# Side-chain replacements in a nanobody against a Faecalibacillus DUF3846 protein

The target is a DUF3846 domain-containing protein from Faecalibacillus.

Target sequence: MKILIKHPETKPEELEILKLDLQNLSALLECWDIEVIKRPPFDELDIIILADGDGKLRDKQYNFEMWHGGIDKTVLVGTVLFVGINKQDQWIGLSNEQINFVKESFK

Starting nanobody, numbered sequentially along the chain: EVQLVESGGGLVQAGGSLRLSCAASGSGFSVFAMGWYRQAPGKQRVVVASIVDEDEIVYSNSVKGRFTISRDNAKNTVYLQMNSLKPEDTAVYYCWLFDSDGHDYWGQGTQVTVSS

Structure prediction before any mutation:
């Protein structure tokens, strides 16, 4: 299945993953406490962002931010993952349309 | 403290093969994951492949089907078999280790150069 990884100062890149479980994701995110970010525009397409829940406390490098109006923003630090989500809130692989949307968002 | 030592880099023609290896040594760590990152000239370091165990493997889409990661847990050693090499695979390849306490460690890097 496919997911997207975005390192600080890079474009999102496609990963092939055999099994979408917490162990693989923890290794890629370099953390044990995974934060789930469900915010526009990505959550409107059933895309969630996974990040290190302690990344700011661990002083990880700035990655990107999303603005939600006024002073409302989400700041992501360290490596992040983009994964799909189904109606049961289970993490799943990304479709080609979802991949294209994320990649266009960071052009 | 953990020390990572890479070997196996070099110059190779397009279509050729290289095998990278990296041994972890030291004390006070428990290996959770190992892998390979690469940094091409003028670019940032990105993941190539990671392995938690023999069936929890991730590849960058750019190397899937050409590269194979493997790990010898008894030796705390990770390998990267690189086949069908392309000029765009030219980079410094870094060994990476993520321990069970949440610490990450990096090798000094080994140069891989693929000529056309």
């Amino acid at each position: 299945m496919k997911i997207l990884i975005k390192h600080p100062e890079t474009k999102p890149e496609e990963l092939e993953i055999l099994k979408l479980d917490l162990q693989n994701l923890s290794a890629l995110l370099e953390c044990w406490d995974i934060e789930v970010i469900k915010r526009p525009p990505f959550d409107e397409l059933d895309i969630i962002i996974l990040a290190d829940g302690d990344g700011k406390l661990r002083d990880k490098q700035y990655n990107f931010e999303m603005w939600h109006g006024g002073i409302d923003k989400t700041v992501l630090v360290g490596t992040v993952l983009f994964v799909g989500i189904n109606k049961q809130d289970q993490w799943i692989g990304l479709s080609n349309e979802q991949i294209n949307f994320v990649k266009e968002s960071f052009k | 403290e953990v020390q990572l030592v890479e070997s196996g880099g070099g110059l190779v023609q397009a279509g050729g093969s290289l095998r990278l290896s990296c041994a972890a040594s030291g004390s006070g760590f428990s290996v959770f994951a190992m892998g390979w990152y690469r940094q091409a000239p003028g670019k940032q370091r990105v993941v190539v492949a990671s392995i938690v165990d023999e069936d929890e493997i991730v590849y960058s889409n750019s190397v899937k089907g050409r590269f194979t990661i493997s790990r010898d847990n008894a030796k705390n050693t990770v390998y990267l078999q690189m086949n069908s090499l392309k000029p765009e695979d030219t980079a410094v390849y870094y060994c990476w280790l993520f321990d069970s306490d949440g610490h990450d460690y990096w090798g000094q890097g080994t140069q891989v150069t693929v000529s056309s």

All structures here are computed, and the effects on binding are predictions that no experiment has checked.

## CDR3 and the target's Trp32

Step 1 makes the replacement Phe98Trp in the nanobody's CDR3, and the predicted effect is strongly negative. Phe98 lies against target Ala27, Glu30, Cys31 and Trp32, where a helix gives way to a loop. With tryptophan, the complex can no longer be modeled reliably. Both side chains are aromatic, so the larger ring system may simply not fit. The starting design remains the incumbent, the best design so far and the basis for the next replacement.

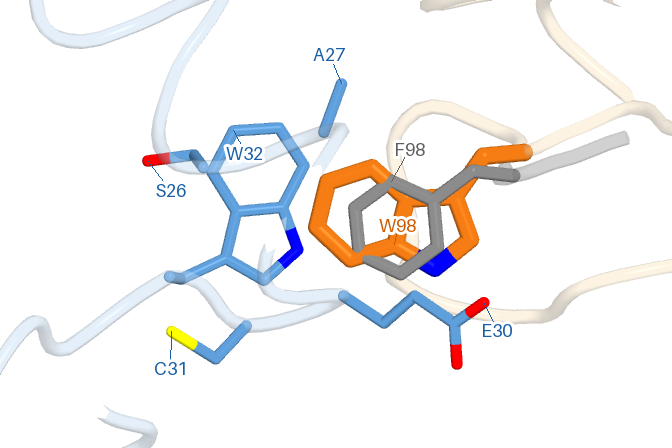
Phe98Trp beside target Ser26, Ala27, Glu30, Cys31 and Trp32, with the old side chain in gray, the new one in orange and target residues in blue. The close-ups each come from a single predicted structure, whose polar contacts are dashed; the text goes by what most predictions agree on, which may be fewer bonds.

Step 2 tries Asp101Arg, also in CDR3, with a large negative predicted effect. The aspartate only grazes target Trp32, yet the arginine variant has no dependable placement on the target. So light a contact does not explain the result, though reversing the charge and lengthening the side chain could disturb the loop. Asp101 stays.

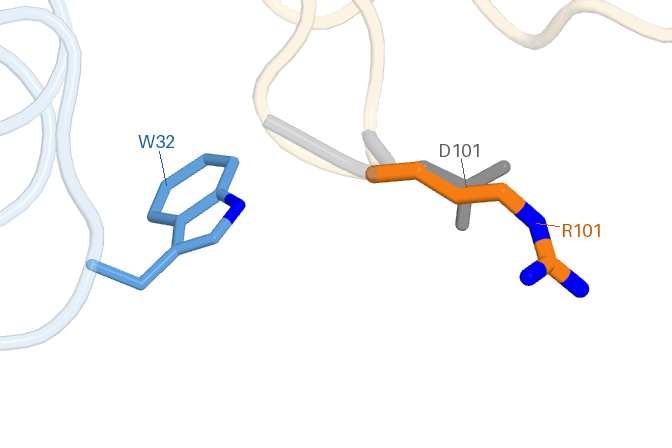
Asp101Arg near target Trp32, with the variant overlaid on the earlier design's pose.

## CDR2 along the target helix

For Val52Asn in CDR2, step 3, the predicted effect is sharply negative. Val52 sits at the edge of contact with target Gln23, Asn24 and Ala27, and asparagine leaves the binding arrangement uncertain. An amide might seem suited to these partly polar neighbors, but the compact, nonpolar valine may matter more for shaping this surface. The valine is retained.

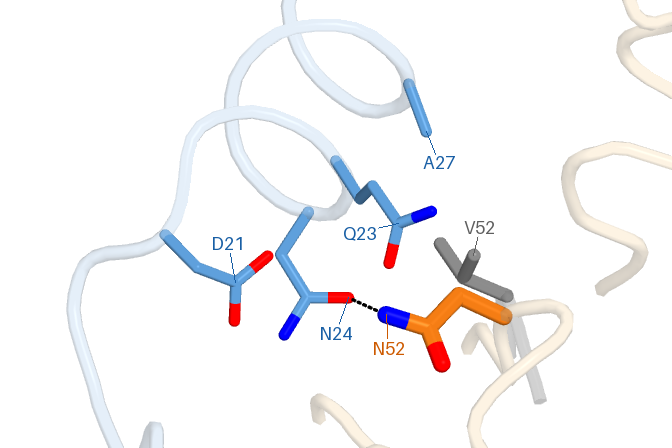
Val52Asn with target Asp21, Gln23, Asn24 and Ala27.

Step 4 introduces Ser50Ile in CDR2, and the predicted effect is positive. Serine hardly reaches target Leu28, whereas isoleucine packs against it. The likely benefit is that a larger hydrocarbon side chain covers a hydrophobic patch of the helix that a small hydroxyl group serves poorly. This variant becomes the incumbent.

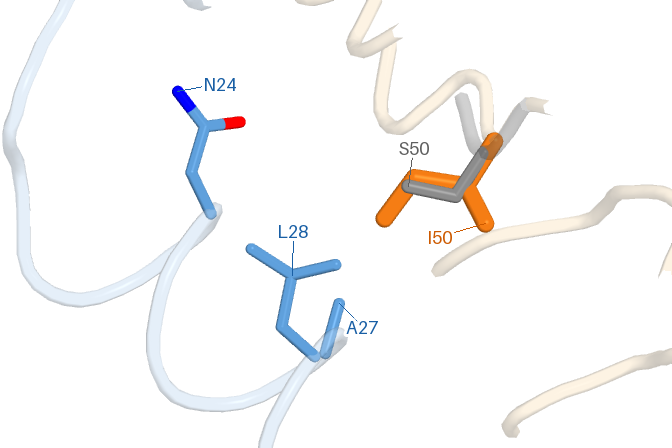
Ser50Ile with target Asn24, Ala27 and Leu28.

## Across CDR2 and CDR3

Phe98Leu, in step 5, has a negative predicted effect. In the incumbent, this CDR3 phenylalanine rests on target Ala27, Glu30 and Trp32, and leucine keeps only the Ala27 contact. Elsewhere, binder Asn61 gains a hydrogen bond to target Glu14 and binder Asp104 packs against target Glu30, evidently without making up the loss. Leucine is hydrophobic but seems too short to span the site, so Phe98 stays.

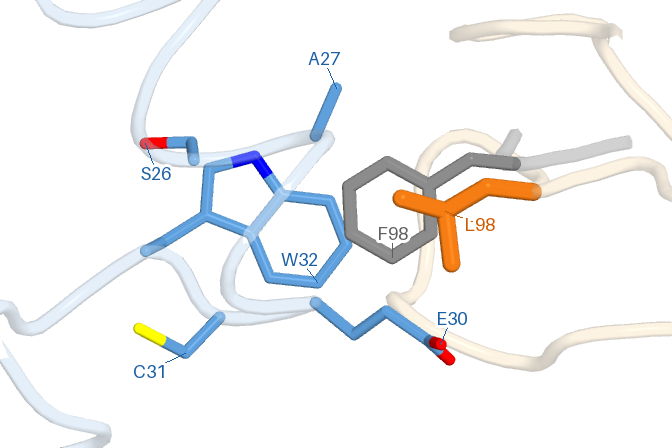
Phe98Leu with target Ser26, Ala27, Glu30, Cys31 and Trp32.

The predicted effect of step 6, Asp55Trp in CDR2, is also negative. Asp55 brushes target Leu18, while the tryptophan finds no consistent partner on the target. Binder Asn61 again picks up a hydrogen bond to target Glu14. The large ring probably adds exposed hydrophobic surface with nothing to bury it against, and the incumbent is unchanged.

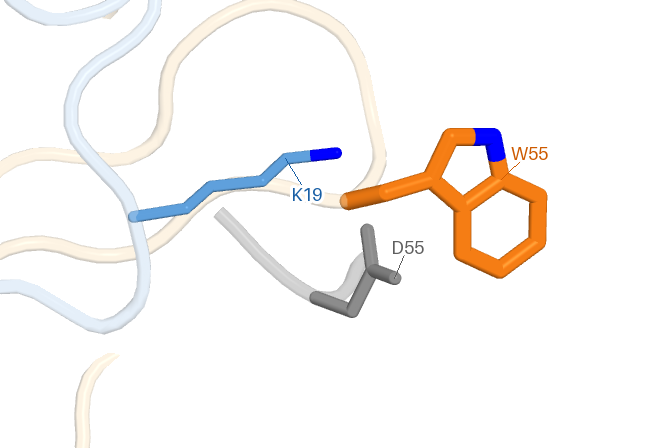
Asp55Trp near target Lys19.

Step 7 puts Gly102Leu into CDR3, where the predicted effect is strongly negative. The glycine makes only marginal contact with target Trp32 and Arg58, and the leucine variant yields no trustworthy complex. Glycine needs little room and permits backbone angles that other residues resist, and either property could matter in this loop. Gly102 is kept.

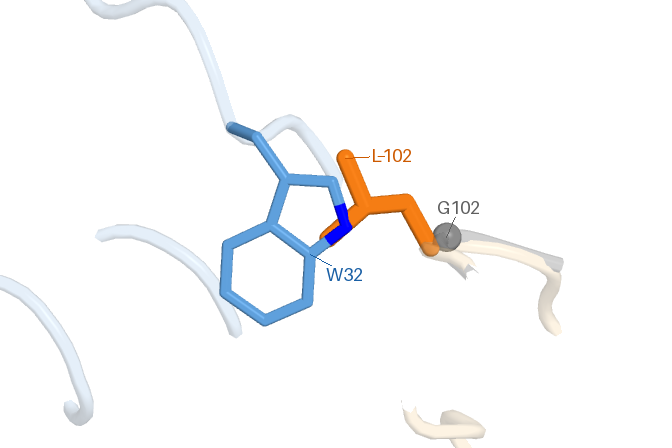
Gly102Leu near target Trp32, with the variant superimposed on the earlier design's pose.

With Ser100Glu in CDR3, step 8 gives a positive predicted effect. In this comparison, serine and glutamate both touch target Trp32 only lightly. The differences lie elsewhere: binder Asp104 now packs on target Glu30, and binder Glu56 loses its packing on target Asn24. These contacts offer no clear explanation, although a small adjustment of CDR3 is possible. The new incumbent carries Ile50 and Glu100.

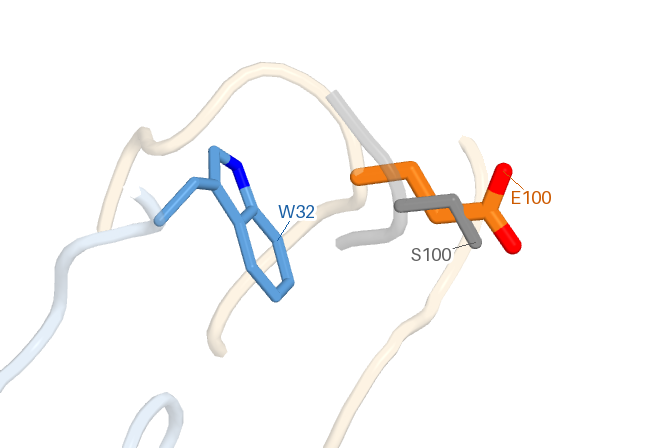
Ser100Glu beside target Trp32.

## Around the target's Asp21 to Glu30

Step 9 is Ala33Leu in CDR1, and its predicted effect is negative by a wide margin. Ala33 just reaches target Ala27, and with leucine the model cannot settle on a binding position. Extra hydrophobic bulk helps at binder position 50, but here there may be room for little more than a methyl group. The alanine remains.

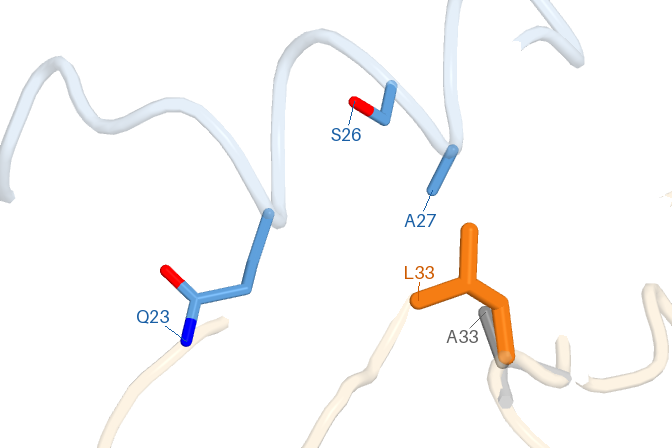
Ala33Leu with target Gln23, Ser26 and Ala27, the variant placed on the earlier design's pose.

Glu56Ile follows in CDR2 as step 10, with a strongly negative predicted effect. Glu56 lies close to target Asp21, a pairing of like charges that would normally be a liability. Isoleucine removes that pairing, yet no credible complex emerges. A branched hydrophobic side chain may be a poor match for this polar part of the target, and Glu56 is retained.

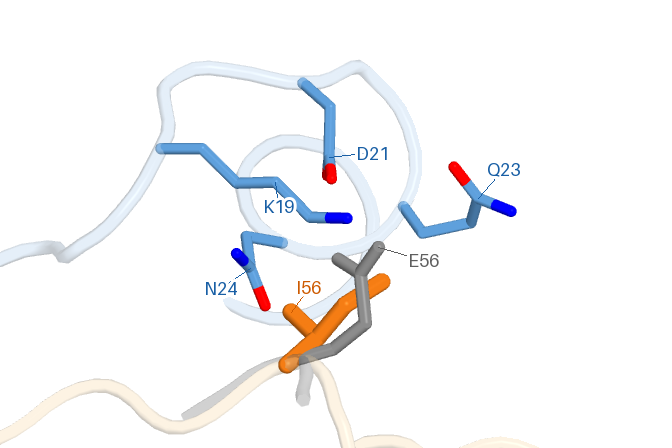
Glu56Ile with target Lys19, Asp21, Gln23 and Asn24, the variant overlaid on the earlier design's pose.

In step 11, the CDR3 replacement Asp104Glu has a positive predicted effect. Both acidic side chains pack against target Glu30 and hold a negative charge near it. Binder Glu56 regains its packing on target Asn24, while binder Trp96 loses packing on target Glu30. The extra methylene might let the carboxylate sit more comfortably, but the contacts do not establish a cause. Glu104 joins Ile50 and Glu100 in the incumbent.

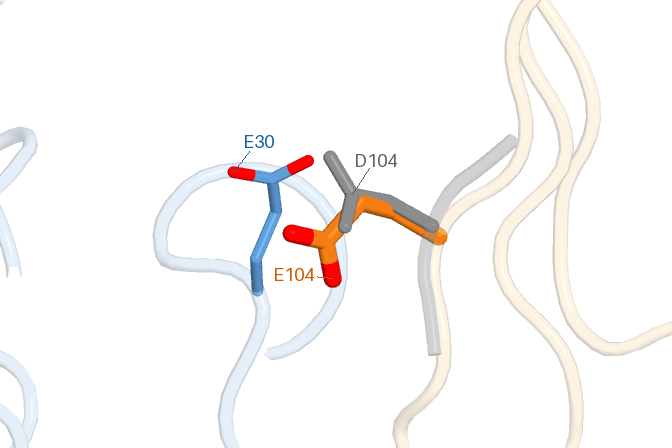
Asp104Glu beside target Glu30.

## CDR2 along the target strand

Step 12 tests Tyr59Glu in CDR2, and the predicted effect is essentially neutral. Tyr59 forms a backbone-to-backbone hydrogen bond with target Glu16, which needs no particular side chain and survives the replacement. Binder Val52 gains packing on target Asn24, and binder Glu56 forms a salt bridge with target Lys19. Against this, binder Ile50 loses contact with target Ala27, as does binder Glu56 with target Gln23. The changes may roughly cancel, and the incumbent keeps its tyrosine.

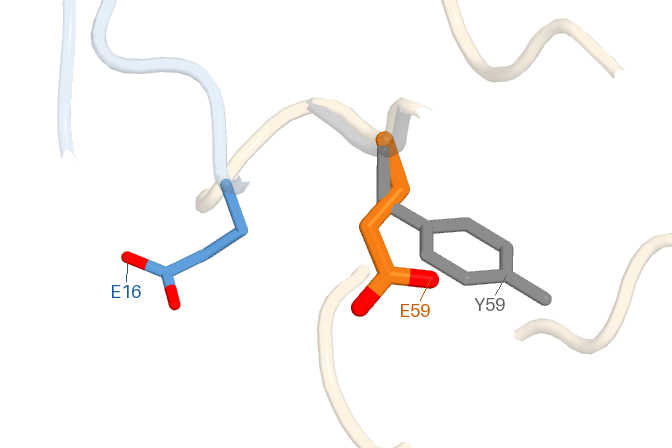
Tyr59Glu beside target Glu16.

At the same position, Tyr59Arg in step 13 has a large negative predicted effect. The backbone bond to target Glu16 again persists. Binder Val47 gains packing on target Leu15, and binder Ile57 gains a backbone bond to target Leu18 and packing on target Asn24. Binder Ile50 loses target Ala27, while binder Glu56 moves away from target Asp21 and Gln23.

The packing losses match those in the neutral glutamate variant, so the contacts do not readily account for the difference. A positive charge near an acidic target residue is no guarantee of a gain. Tyr59 stays.

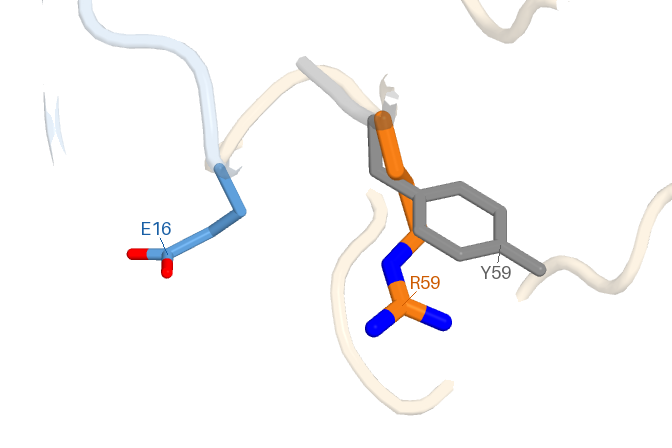
Tyr59Arg beside target Glu16.

The predicted effect of step 14, Val58Trp in CDR2, is heavily negative. Val58 nestles among target Leu15, Ile17, Asn24 and Leu28, bridging the strand and the helix. With tryptophan there is no reliable model of the complex. Valine appears to fill this mostly hydrophobic space already, leaving too little room for an indole ring, and it is kept.

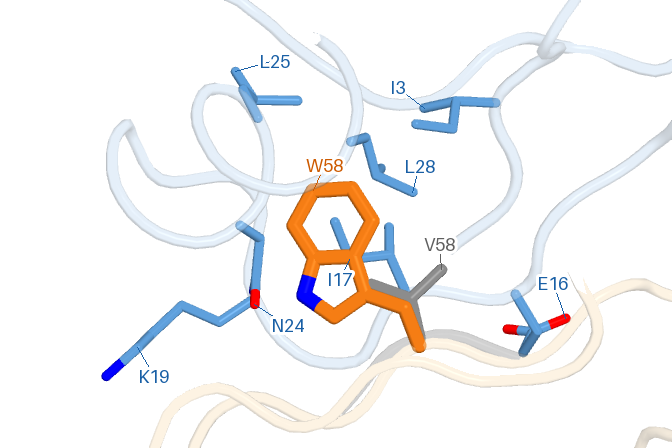
Val58Trp with target Ile3, Glu16, Ile17, Lys19, Asn24, Leu25 and Leu28, the variant superimposed on the earlier design's pose.

## The target helix and its flanking loops

Step 15 makes the CDR2 replacement Glu56Val, and the predicted effect is strongly negative. The incumbent's Glu56 packs on target Gln23 and Asn24 while remaining near target Asp21. Valine, like isoleucine, leaves the placement unresolved. Both are nonpolar and branch close to the backbone, which suggests that the reach or polarity of glutamate outweighs its nearby like charge. Glu56 stays.

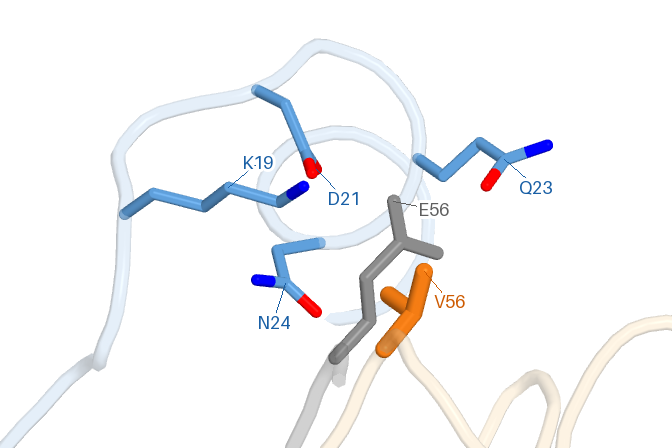
Glu56Val with target Lys19, Asp21, Gln23 and Asn24.

For step 16, Phe98Arg in CDR3, the predicted effect is severely negative. The phenylalanine contacts with target Ala27, Glu30 and Trp32 give way to a complex too uncertain to interpret. Arginine could in principle pair with target Glu30, but a flexible, charged chain is probably a poor substitute for the ring's packing. The incumbent stands.

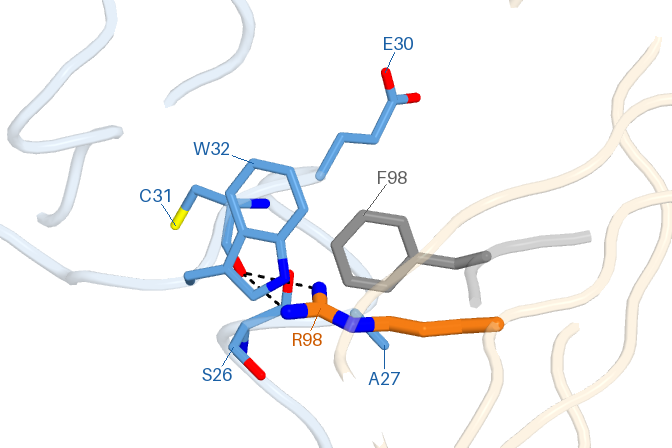
Phe98Arg with target Ser26, Ala27, Glu30, Cys31 and Trp32.

Step 17, Ile50Ser, restores the original CDR2 residue and has a large negative predicted effect. Ile50 packs on target Ala27 and Leu28, whereas serine only skims Leu28. Binder Glu104 also loses its packing on target Glu30. The reversal supports the inference that hydrophobic filling matters here, even with Glu100 and Glu104 present. Ile50 is retained.

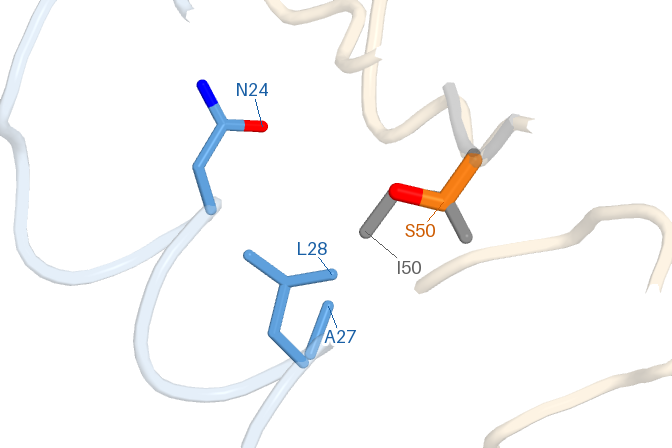
Ile50Ser with target Asn24, Ala27 and Leu28.

Phe98Met in CDR3, step 18, gives a strongly negative predicted effect. Methionine keeps the contacts with target Glu30 and Trp32 and adds Cys31, but loses Ala27. Two hydrogen bonds also disappear, one from binder Trp96 to target Glu30 and a backbone bond between binder Glu100 and target Trp32. Together with the tryptophan, leucine and arginine results, this suggests that the size and flat shape of phenylalanine suit the site particularly well. Phe98 stays.

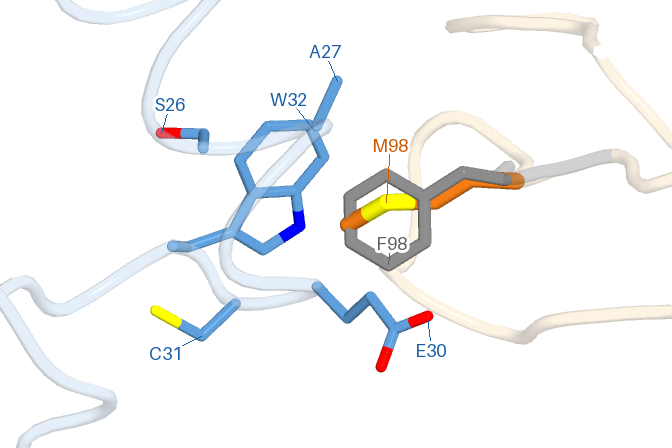
Phe98Met with target Ser26, Ala27, Glu30, Cys31 and Trp32.

## The resulting interface

The best design overall is the incumbent from step 11, carrying Ser50Ile, Ser100Glu and Asp104Glu. Its predicted binding is far more favorable than that of the starting nanobody, and its interface is modeled with confidence.

Final nanobody: EVQLVESGGGLVQAGGSLRLSCAASGSGFSVFAMGWYRQAPGKQRVVVAIIVDEDEIVYSNSVKGRFTISRDNAKNTVYLQMNSLKPEDTAVYYCWLFDEDGHEYWGQGTQVTVSS

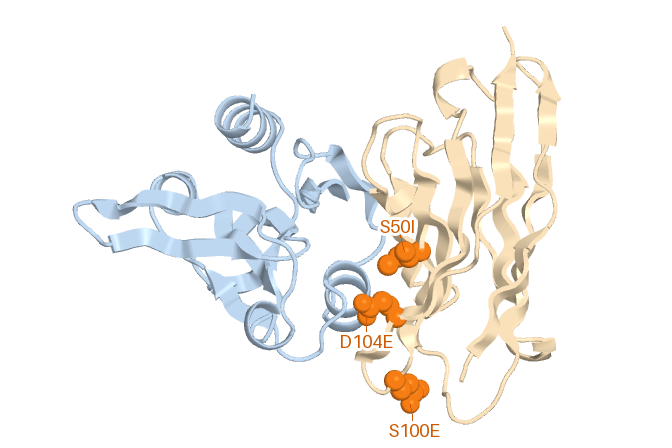
The whole final complex, with the target in pale blue, the binder in pale orange and the side chains that differ from the start as orange spheres.

The predictions favor closely fitted hydrophobic side chains against the target helix. Binder Ile50 covers target Ala27 and Leu28, binder Val58 sits between helix and strand, and binder Phe98 spans target Ala27, Glu30 and Trp32. Binder Phe32, Val52 and Trp96 add packing along the helix, and Trp96 also hydrogen-bonds to target Glu30.

Backbone hydrogen bonds join binder Val47, Tyr59, Asn61 and Glu100 to target His7, Glu16, Glu14 and Trp32, respectively. Framework residues Gln44, Val46 and Lys64 extend the interface, though no framework position is varied here. Around the edges, the predictions favor glutamate at binder positions 56, 100 and 104, even though Glu56 and Glu104 lie near acidic target residues. Position 59 accepts tyrosine or glutamate.

The models argue against added bulk at binder Ala33, Asp55, Val58 and Gly102, against serine at 50 or asparagine at 52, and against branched hydrophobic residues at 56. They also disfavor arginine at 59 or 101 and every tested substitute for Phe98. On this target, close fit appears to be a better guide than simple charge matching.